How does a nanobody cover a surface where exposed aromatic and aliphatic side chains lie among charged ones? The nonpolar groups favor burial, while the charges need partners or continued access to water. A largely helical site on an HPt domain-containing protein from a Chitinophagaceae bacterium poses this problem. Every structure and binding effect here is computed, not measured.

Target sequence: MSYNFNPRIDRDFIISMYEEDYPYIAEVFSTTYNQLEPELQLLKQTYFKNDLEATRRLVHKLKPAYGFVGLKEIEALCQDFENRCQTATTTSDLSASFHALMPALEEGCDIIKQEIEKLTAYKP

Starting nanobody: QVQLQESGGGLVQAGGSLRLSCAASGRTSSIKFMGWFRQAPGKEREFVAAIHWKSGYSYDADSVKGRFAISRDNAKNTVYLQMNSLKPEDTAVYYCAASDKPFRNLFGLEYAYWGQGTQVTVSS

Here is the predicted structure of the unmutated complex.
């Protein structure tokens, strides 16, 4: 029986990256989770301080973190937000995009956390 | 042992393009990631771009987004860095690196193997 990832996670991508080394996959997910939590808090602070360039740089940095764990829809939302930053003059131009992005990023962290628990409990 | 040899550096005017190549030899089956770093005189070495060898998943530093593209040719054990819209601040020695270890942080991989470097000079 193969391991069943959360359906939001791109299984084929995970296997192409890490094969079926589930202890290693658990390590990747744990490392990613621990680095994302403080970065999301900084992103909120930076956005609400109206620092558009720092906000964009943070989202650029977060994008591959979600990619490494196969959350491709969230990675794509990061890319879309980053693209919108290039034509924005203030953070208010981005209000709809940010308020869609931020909950998706937080949900992604919850998905990663739950997956770590499943990976840690998995006995092949 | 993995050996890395860069080529393609040189002098180019601002706005111009260069393509760097890095050929890997030796125990190349152990390679997980290949990447490019750069170091300007008196500055710390900085990450430019990396690619996962098997899957082709890639990511880059904010400073080169939209201008540089990393790619690979697995049959030739070669990674490329296409550099477009070059600026004087891109002037540096560019190093190829390879890692046989997993992701350790958002942009940090432990790279065990390094090339000798190739000089890129962008004149105004």
């Amino acid at each position: 029986m193969s391991y069943n990832f959360n359906p939001r996670i791109d299984r084929d991508f995970i296997i192409s990256m890490y094969e079926e080394d589930y202890p290693y996959i658990a390590e990747v997910f744990s490392t990613t989770y621990n680095q994302l939590e403080p970065e999301l808090q900084l992103l909120k602070q930076t956005y609400f301080k109206n620092d558009l360039e720092a906000t964009r740089r943070l989202v650029h940095k977060l994008k591959p973190a979600y990619g490494f764990v196969g959350l491709k829809e969230i990675e794509a939302l990061c890319q879309d937000f980053e693209n919108r930053c290039q034509t924005a003059t203030t953070t208010s131009d981005l209000s709809a995009s940010f308020h869609a992005l931020m909950p998706a990023l937080e949900e992604g962290c919850d998905i990663i956390k739950q997956e770590i628990e499943k990976l840690t409990a998995y006995k092949p | 042992q993995v050996q890395l040899q860069e080529s393609g550096g040189g002098l180019v005017q601002a706005g111009g393009s260069l393509r760097l190549s890095c050929a890997a030899s030796g125990r190349t089956s152990s390679i997980k990631f290949m990447g490019w770093f750069r170091q300007a005189p008196g500055k710390e070495r900085e990450f430019v771009a990396a690619i996962h060898w098997k899957s082709g998943y890639s990511y880059d530093a904010d400073s080169v987004k939209g201008r540089f593209a990393i790619s690979r040719d697995n049959a030739k054990n070669t990674v490329y860095l296409q550099m477009n819209s070059l600026k004087p601040e891109d002037t540096a020695v560019y190093y190829c690196a390879a890692s046989d270890k997993p992701f350790r942080n958002l942009f940090g991989l432990e790279y065990a193997y390094w090339g000798q470097g190739t000089q890129v000079t962008v004149s105004s």

Numbering runs sequentially along each chain, without an antibody scheme. Initially, the binder's Phe33 in CDR1, Tyr57 and Tyr59 in CDR2, and Phe103 in CDR3 gather around target Phe68. Its framework residues Asp62 and Lys65 form salt bridges with target Arg56 and Glu82. Each candidate is built from, and compared with, the best design so far, called the template.

## Candidate 1: positions 103 and 107

In a word, the prediction for Phe103→Leu with Phe107→Tyr, both in CDR3, is neutral. Leu103 gives up the old ring's contact with target Phe68, while Tyr107 keeps target Lys61 and adds Pro64. A loss and a gain may cancel, but the pair cannot establish that. The template stays.

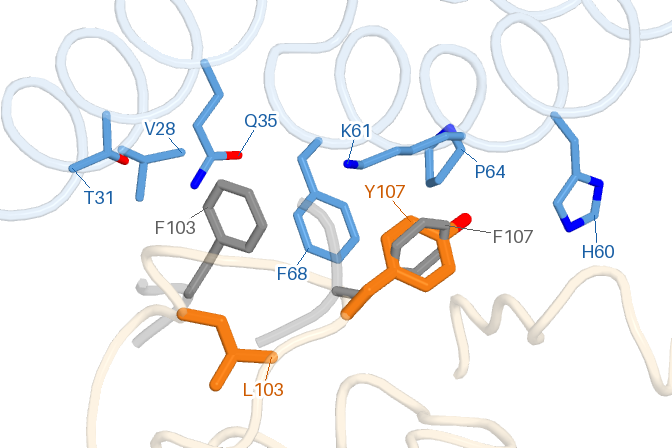
Phe107→Tyr and Phe103→Leu, with old side chains gray, new ones orange, and target residues including Lys61, Pro64 and Phe68 blue. In every panel, a dashed line is a polar contact in that particular model; the text goes by what most predictions agree on, which may be fewer bonds.

## Candidate 2: positions 101 and 107

Within CDR3, Lys101→Arg and Phe107→Trp together increase predicted affinity. Where Phe107 met only target Lys61, the larger indole also reaches Gln35 and Glu39 and donates a hydrogen bond to the Lys61 backbone. Position 101, previously without a stable partner, now grazes target Tyr24. Tryptophan looks the likelier contributor, but neither substitution is isolated. Both enter the template.

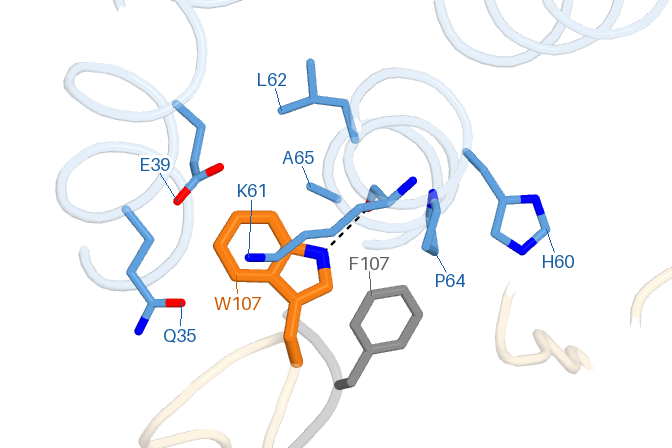
Phe107→Trp beside target Gln35, Glu39 and Lys61.

## Candidate 3: position 103

Against this new template, Phe103→Ile is predicted to bind worse. The phenyl ring lies against target Val28 and Phe68, whereas isoleucine only brushes Phe68. The shorter, branched side chain is still hydrophobic but probably fits this loop conformation less well. Phe103 stays.

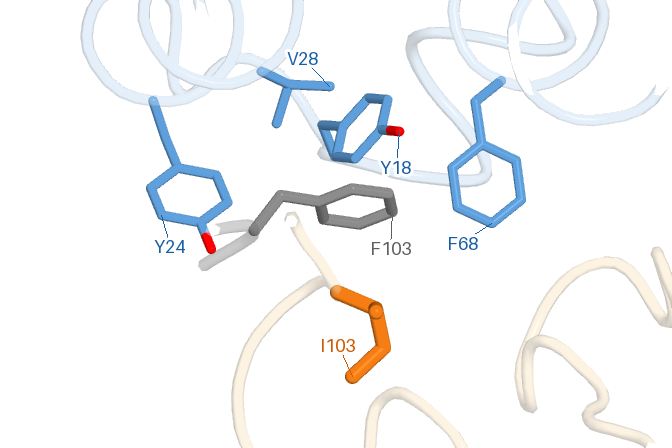
Phe103→Ile near target Val28 and Phe68.

## Candidate 4: position 107

For Trp107→Arg, the model predicts greatly impaired binding. The indole's packing and hydrogen bond give way to a glancing contact with target Gln35, and binder Asp60 loses a hydrogen bond to target His60. A flexible cation is presumably a poor replacement for a broad ring beside target Lys61. Trp107 is retained.

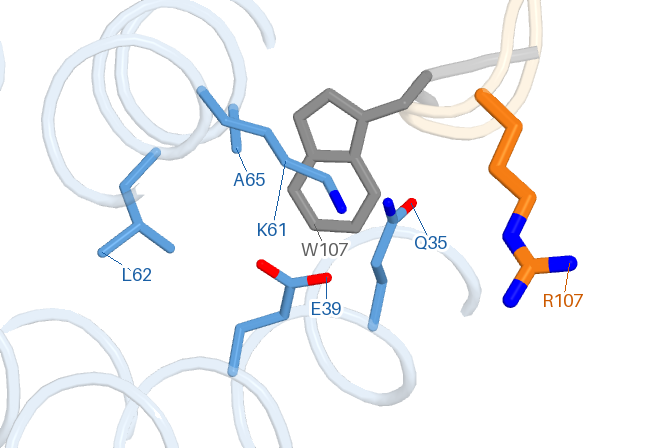
Trp107→Arg with target Gln35, Glu39 and Lys61.

## Candidate 5: position 103

After Phe103→Ser, predicted affinity is lower. Serine abandons target Val28 and Phe68 and scarcely reaches Tyr24, while binder Leu106 loses contacts with target Thr32 and Gln35. A small polar group probably leaves nonpolar surface uncovered and may loosen the loop. The template is unchanged.

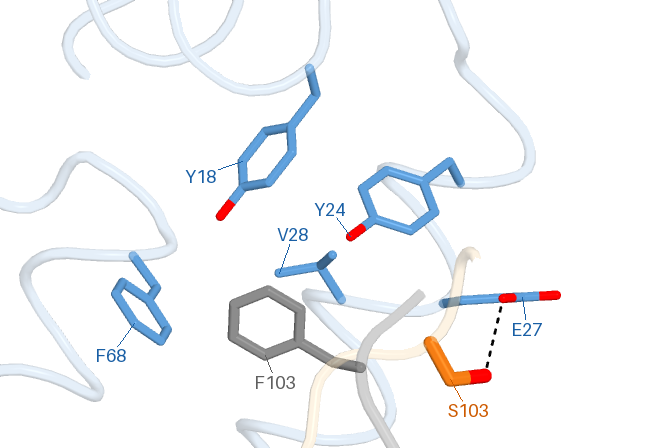
Phe103→Ser among target Tyr24, Val28 and Phe68.

## Candidate 6: position 33

The one-word prediction for Phe33→Tyr in CDR1 is worse. Packing against target Phe68 dwindles to light contact with it and Met17, and binder Trp107 loses its hydrogen bond. The added hydroxyl may be hard to accommodate among nonpolar neighbors. Phe33 remains.

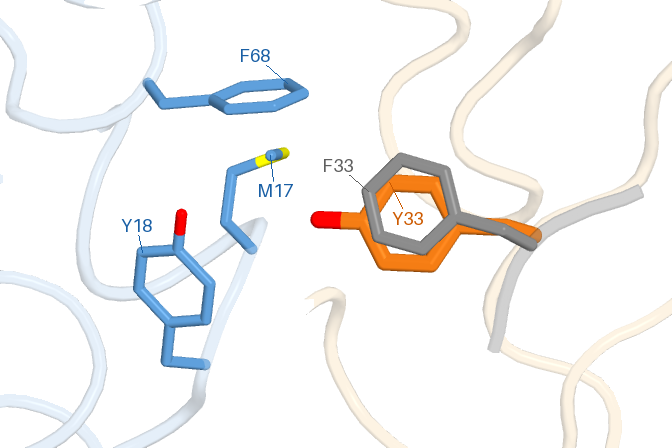
Phe33→Tyr beside target Met17, Tyr18 and Phe68.

## Candidate 7: position 54

Within CDR2, Lys54→Ser decreases computed affinity. A salt bridge with target Glu19 is exchanged for a hydrogen bond to the backbone of target Ser16. That bond apparently does not repay the lost charge pair and some lost CDR3 packing, so Lys54 stays.

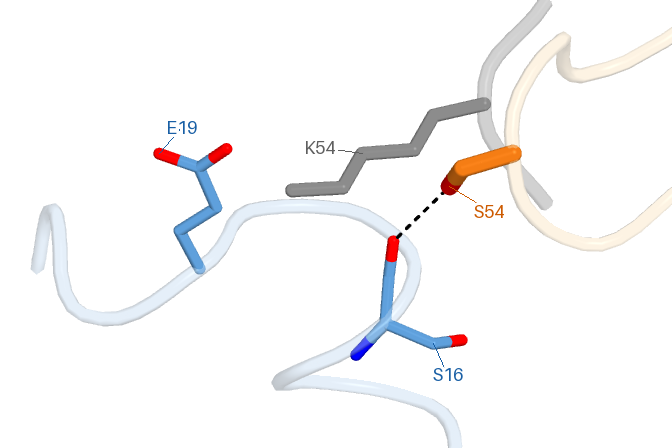
Lys54→Ser with target Ser16 and Glu19.

## Candidate 8: position 57

Compared with the template, Tyr57→Phe in CDR2 has worse predicted binding. The ring still covers target Phe13, Met17, Gly67 and Phe68, and even adds Pro64, but the hydrogen bond to target Glu75 disappears. Because the packing survives, the missing hydroxyl is the likely cause. Tyr57 is kept.

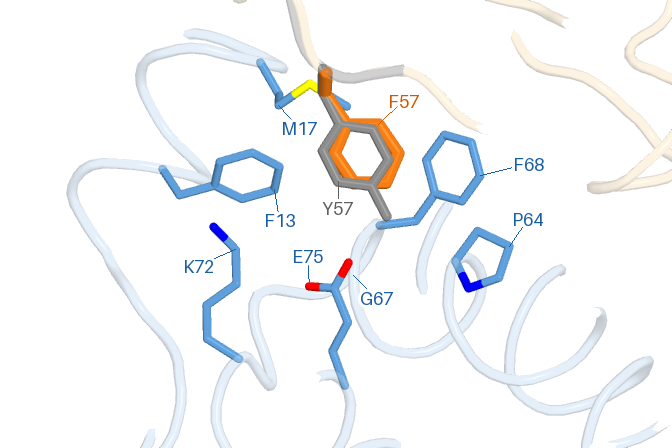
Tyr57→Phe amid target Phe13, Met17, Phe68 and Glu75.

## Candidate 9: positions 55 and 59

Modelling Ser55→Tyr with Tyr59→Arg, both in CDR2, gives severely impaired binding. In the template, Ser55 rests against target Ser16 and Met17, and Tyr59 against target Pro64 and Phe68. The candidate cannot be placed reliably, so its contacts offer no explanation and neither substitution can be singled out. Both are dropped.

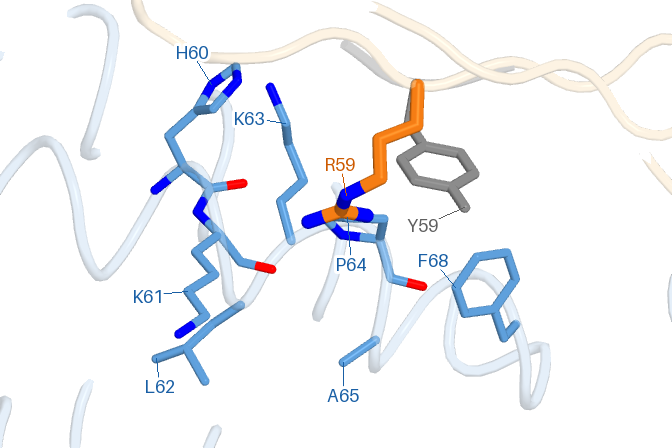
Tyr59→Arg, with the candidate laid onto the template's pose, near target Lys63, Pro64 and Phe68.

## Candidate 10: positions 55 and 105

After Ser55→Leu in CDR2 and Asn105→His in CDR3, expected affinity is much lower. Leucine keeps target Ser16 but trades Met17 for Phe13, while position 105 skims target Gln35 as before. Binder Tyr57, Asp60 and Asp62 also lose contacts. Extra bulk at 55 might shift the binder, although histidine could share the blame. Neither is carried forward.

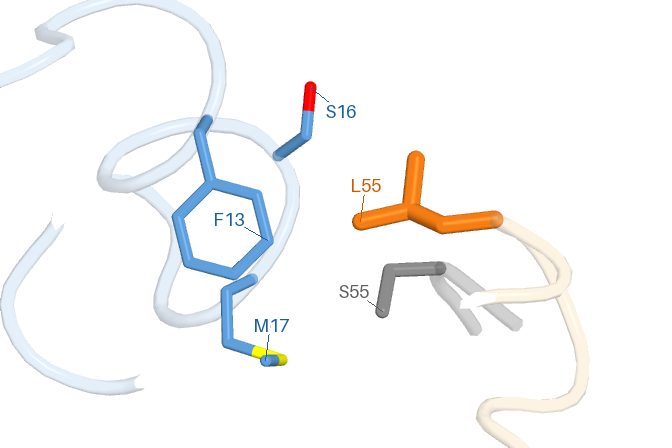
Ser55→Leu beside target Phe13, Ser16 and Met17.

## Candidate 11: position 57

Put briefly, the prediction for Tyr57→Ile is far worse. Isoleucine has neither the ring that covers target Phe13 and Phe68 nor the hydroxyl that reaches Glu75. With no dependable pose for this candidate, that explanation rests on chemistry alone. The template stands.

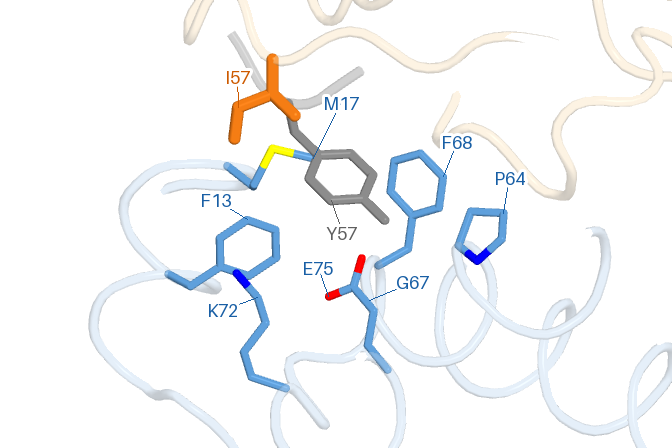
Tyr57→Ile with target Phe13, Phe68 and Glu75.

## Candidate 12: position 106

Within CDR3, Leu106→Pro increases predicted affinity. Leucine touches target Thr32, Gln35, Ala65 and Phe68, with a backbone hydrogen bond to Gln35. Proline keeps only Ala65 and Phe68 and adds target Pro64. Elsewhere, binder Lys32 replaces Lys54 as the partner of target Glu19, and binder Phe33 gains target Met17. Proline restricts the backbone, so the benefit may come from loop shape and a reseated binder. This becomes the template.

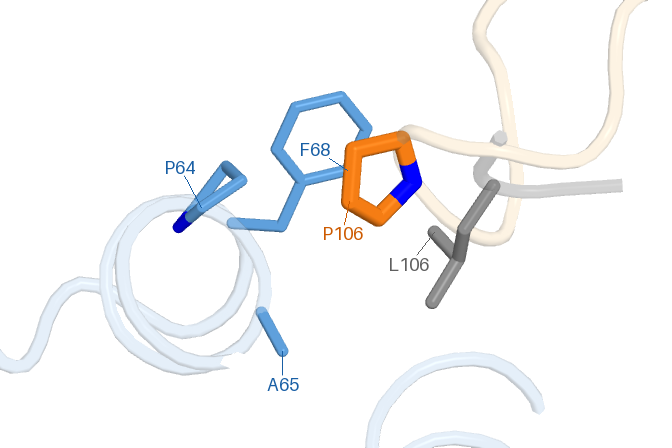
Leu106→Pro, with the old binder laid onto the new pose, beside target Pro64, Ala65 and Phe68.

## Candidate 13: position 52

Set against the updated template, His52→Leu in CDR2 is predicted to bind far worse. Histidine lies against target Ser16 and Met17, while leucine meets Met17 and Phe68, both of which binder Phe33 now loses. Leucine may therefore intrude on a neighbor's packing. His52 stays.

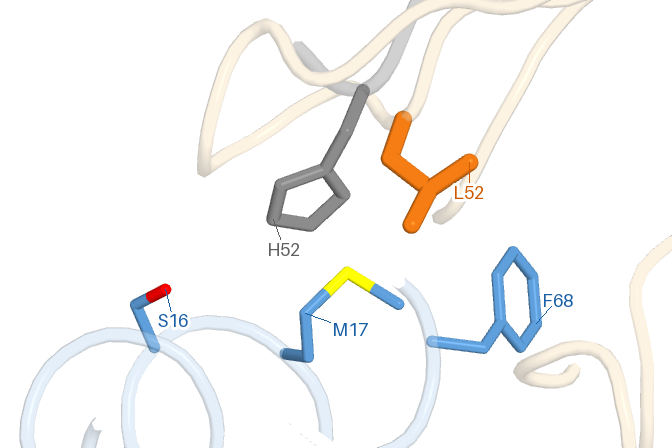
His52→Leu near target Ser16, Met17 and Phe68.

## Candidate 14: position 106

The modelled result of Pro106→Lys is sharply impaired binding. Packing against target Pro64, Ala65 and Phe68 vanishes, leaving a faint touch on Thr31. Lysine plausibly fails in two ways, freeing the backbone and offering a charge to a nonpolar patch. Pro106 remains.

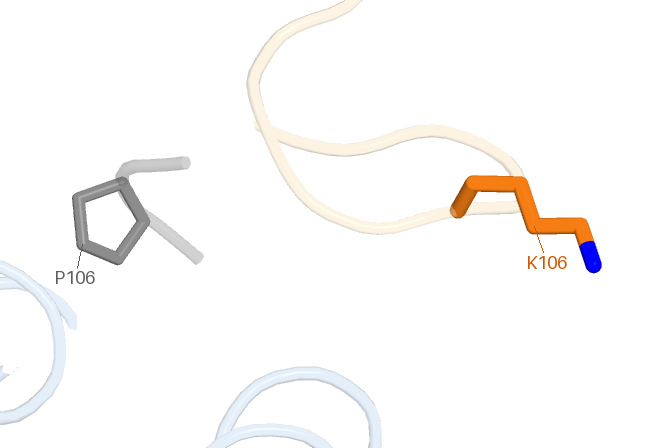
Pro106→Lys, with the old binder laid onto the new pose and no target residue close enough to draw.

## Candidate 15: position 104

After Arg104→His in CDR3, computed affinity is far lower. Arginine lies along target Tyr24 and forms a salt bridge with Glu27, whereas histidine holds no lasting contact. Shorter and mostly uncharged, it probably can do neither job. Arg104 is retained.

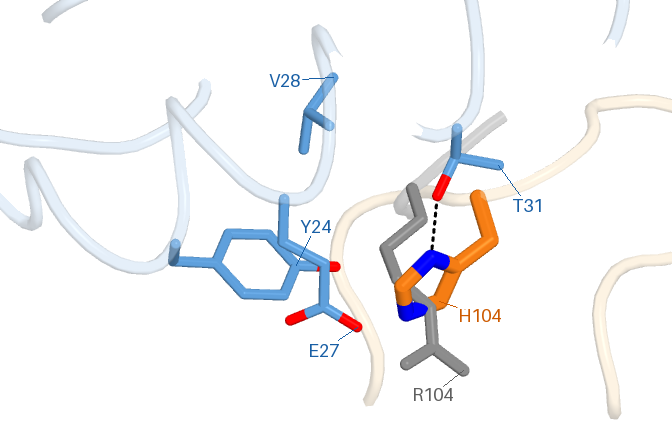
Arg104→His with target Tyr24, Glu27, Val28 and Thr31.

## Candidate 16: position 103

Summed up in a word, the prediction for Phe103→Pro is better. In this template, Phe103 offers only a backbone hydrogen bond to target Tyr18. Proline instead sits against target Phe68. Binder Arg101 gains a salt bridge with target Asp21, and binder His52 a hydrogen bond to the backbone of target Ser16, though some packing is lost elsewhere.

Isoleucine and serine replaced a ring that was packed against the target. With Pro106 present, that ring seems dispensable, and another proline may steady the loop. The substitution is adopted.

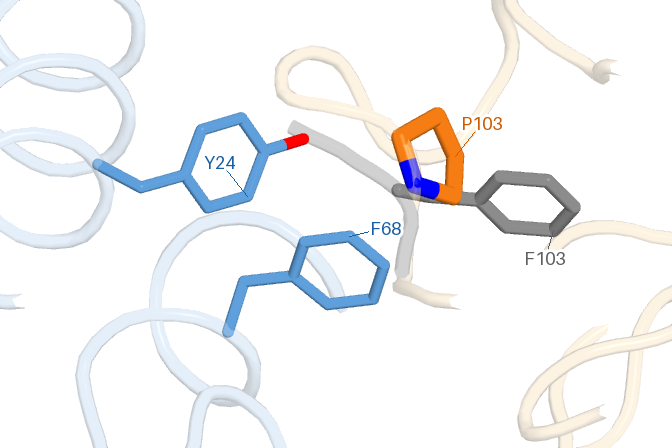
Phe103→Pro beside target Tyr24 and Phe68.

## Candidate 17: position 57

Within CDR2, Tyr57→Arg greatly decreases predicted affinity. Arginine keeps target Phe13, turns the Glu75 hydrogen bond into a salt bridge and bonds to the Gly67 backbone, but loses Phe68. Binder Pro102 also leaves target Phe68, and binder His52 leaves target Ser16. The new polar contacts apparently cannot offset these losses, so Tyr57 stays.

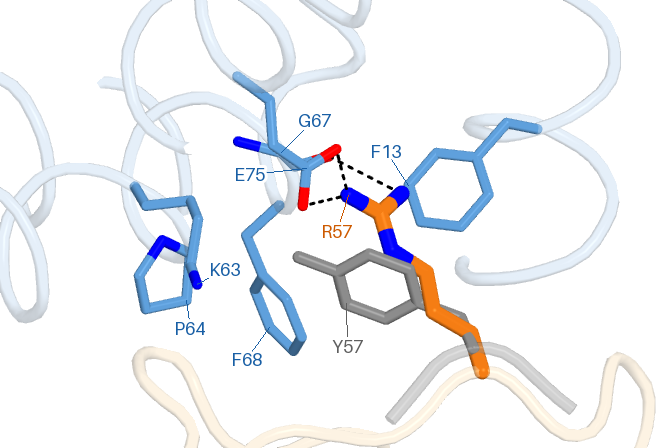
Tyr57→Arg among target Phe13, Gly67, Phe68 and Glu75.

## What the target wants

The best design is candidate 16, which carries Lys101→Arg, Phe103→Pro, Leu106→Pro and Phe107→Trp. It is predicted to bind far better than the starting nanobody, and its interface is modelled with confidence.

Final sequence: QVQLQESGGGLVQAGGSLRLSCAASGRTSSIKFMGWFRQAPGKEREFVAAIHWKSGYSYDADSVKGRFAISRDNAKNTVYLQMNSLKPEDTAVYYCAASDRPPRNPWGLEYAYWGQGTQVTVSS

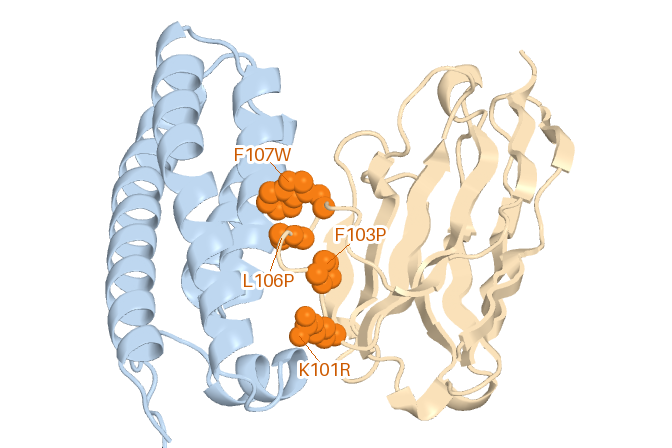
The final complex, with the target pale blue, the binder pale orange, and side chains that differ from the start as orange spheres.

The predictions favor a nonpolar enclosure for target Phe68, built from binder Phe33, Tyr57, Tyr59 and prolines at 102, 103 and 106. Proline at 103 is tested only alongside Pro106. Position 57 does best with both a ring and a hydroxyl for target Glu75, and position 107 with a broad aromatic against target Lys61.

Around this center, they favor histidine at 52 beside target Ser16 and Met17, arginine at 104 for target Tyr24 and Glu27, and a lysine within reach of target Glu19. The binder's framework contacts through Asp60, Asp62 and Lys65 persist but remain untested.

The predictions argue against positive charges at binder positions 57, 106 and 107, a hydroxyl at 33 and leucine at 52. Bulk at 55 is also suspect, though it appears only in paired substitutions.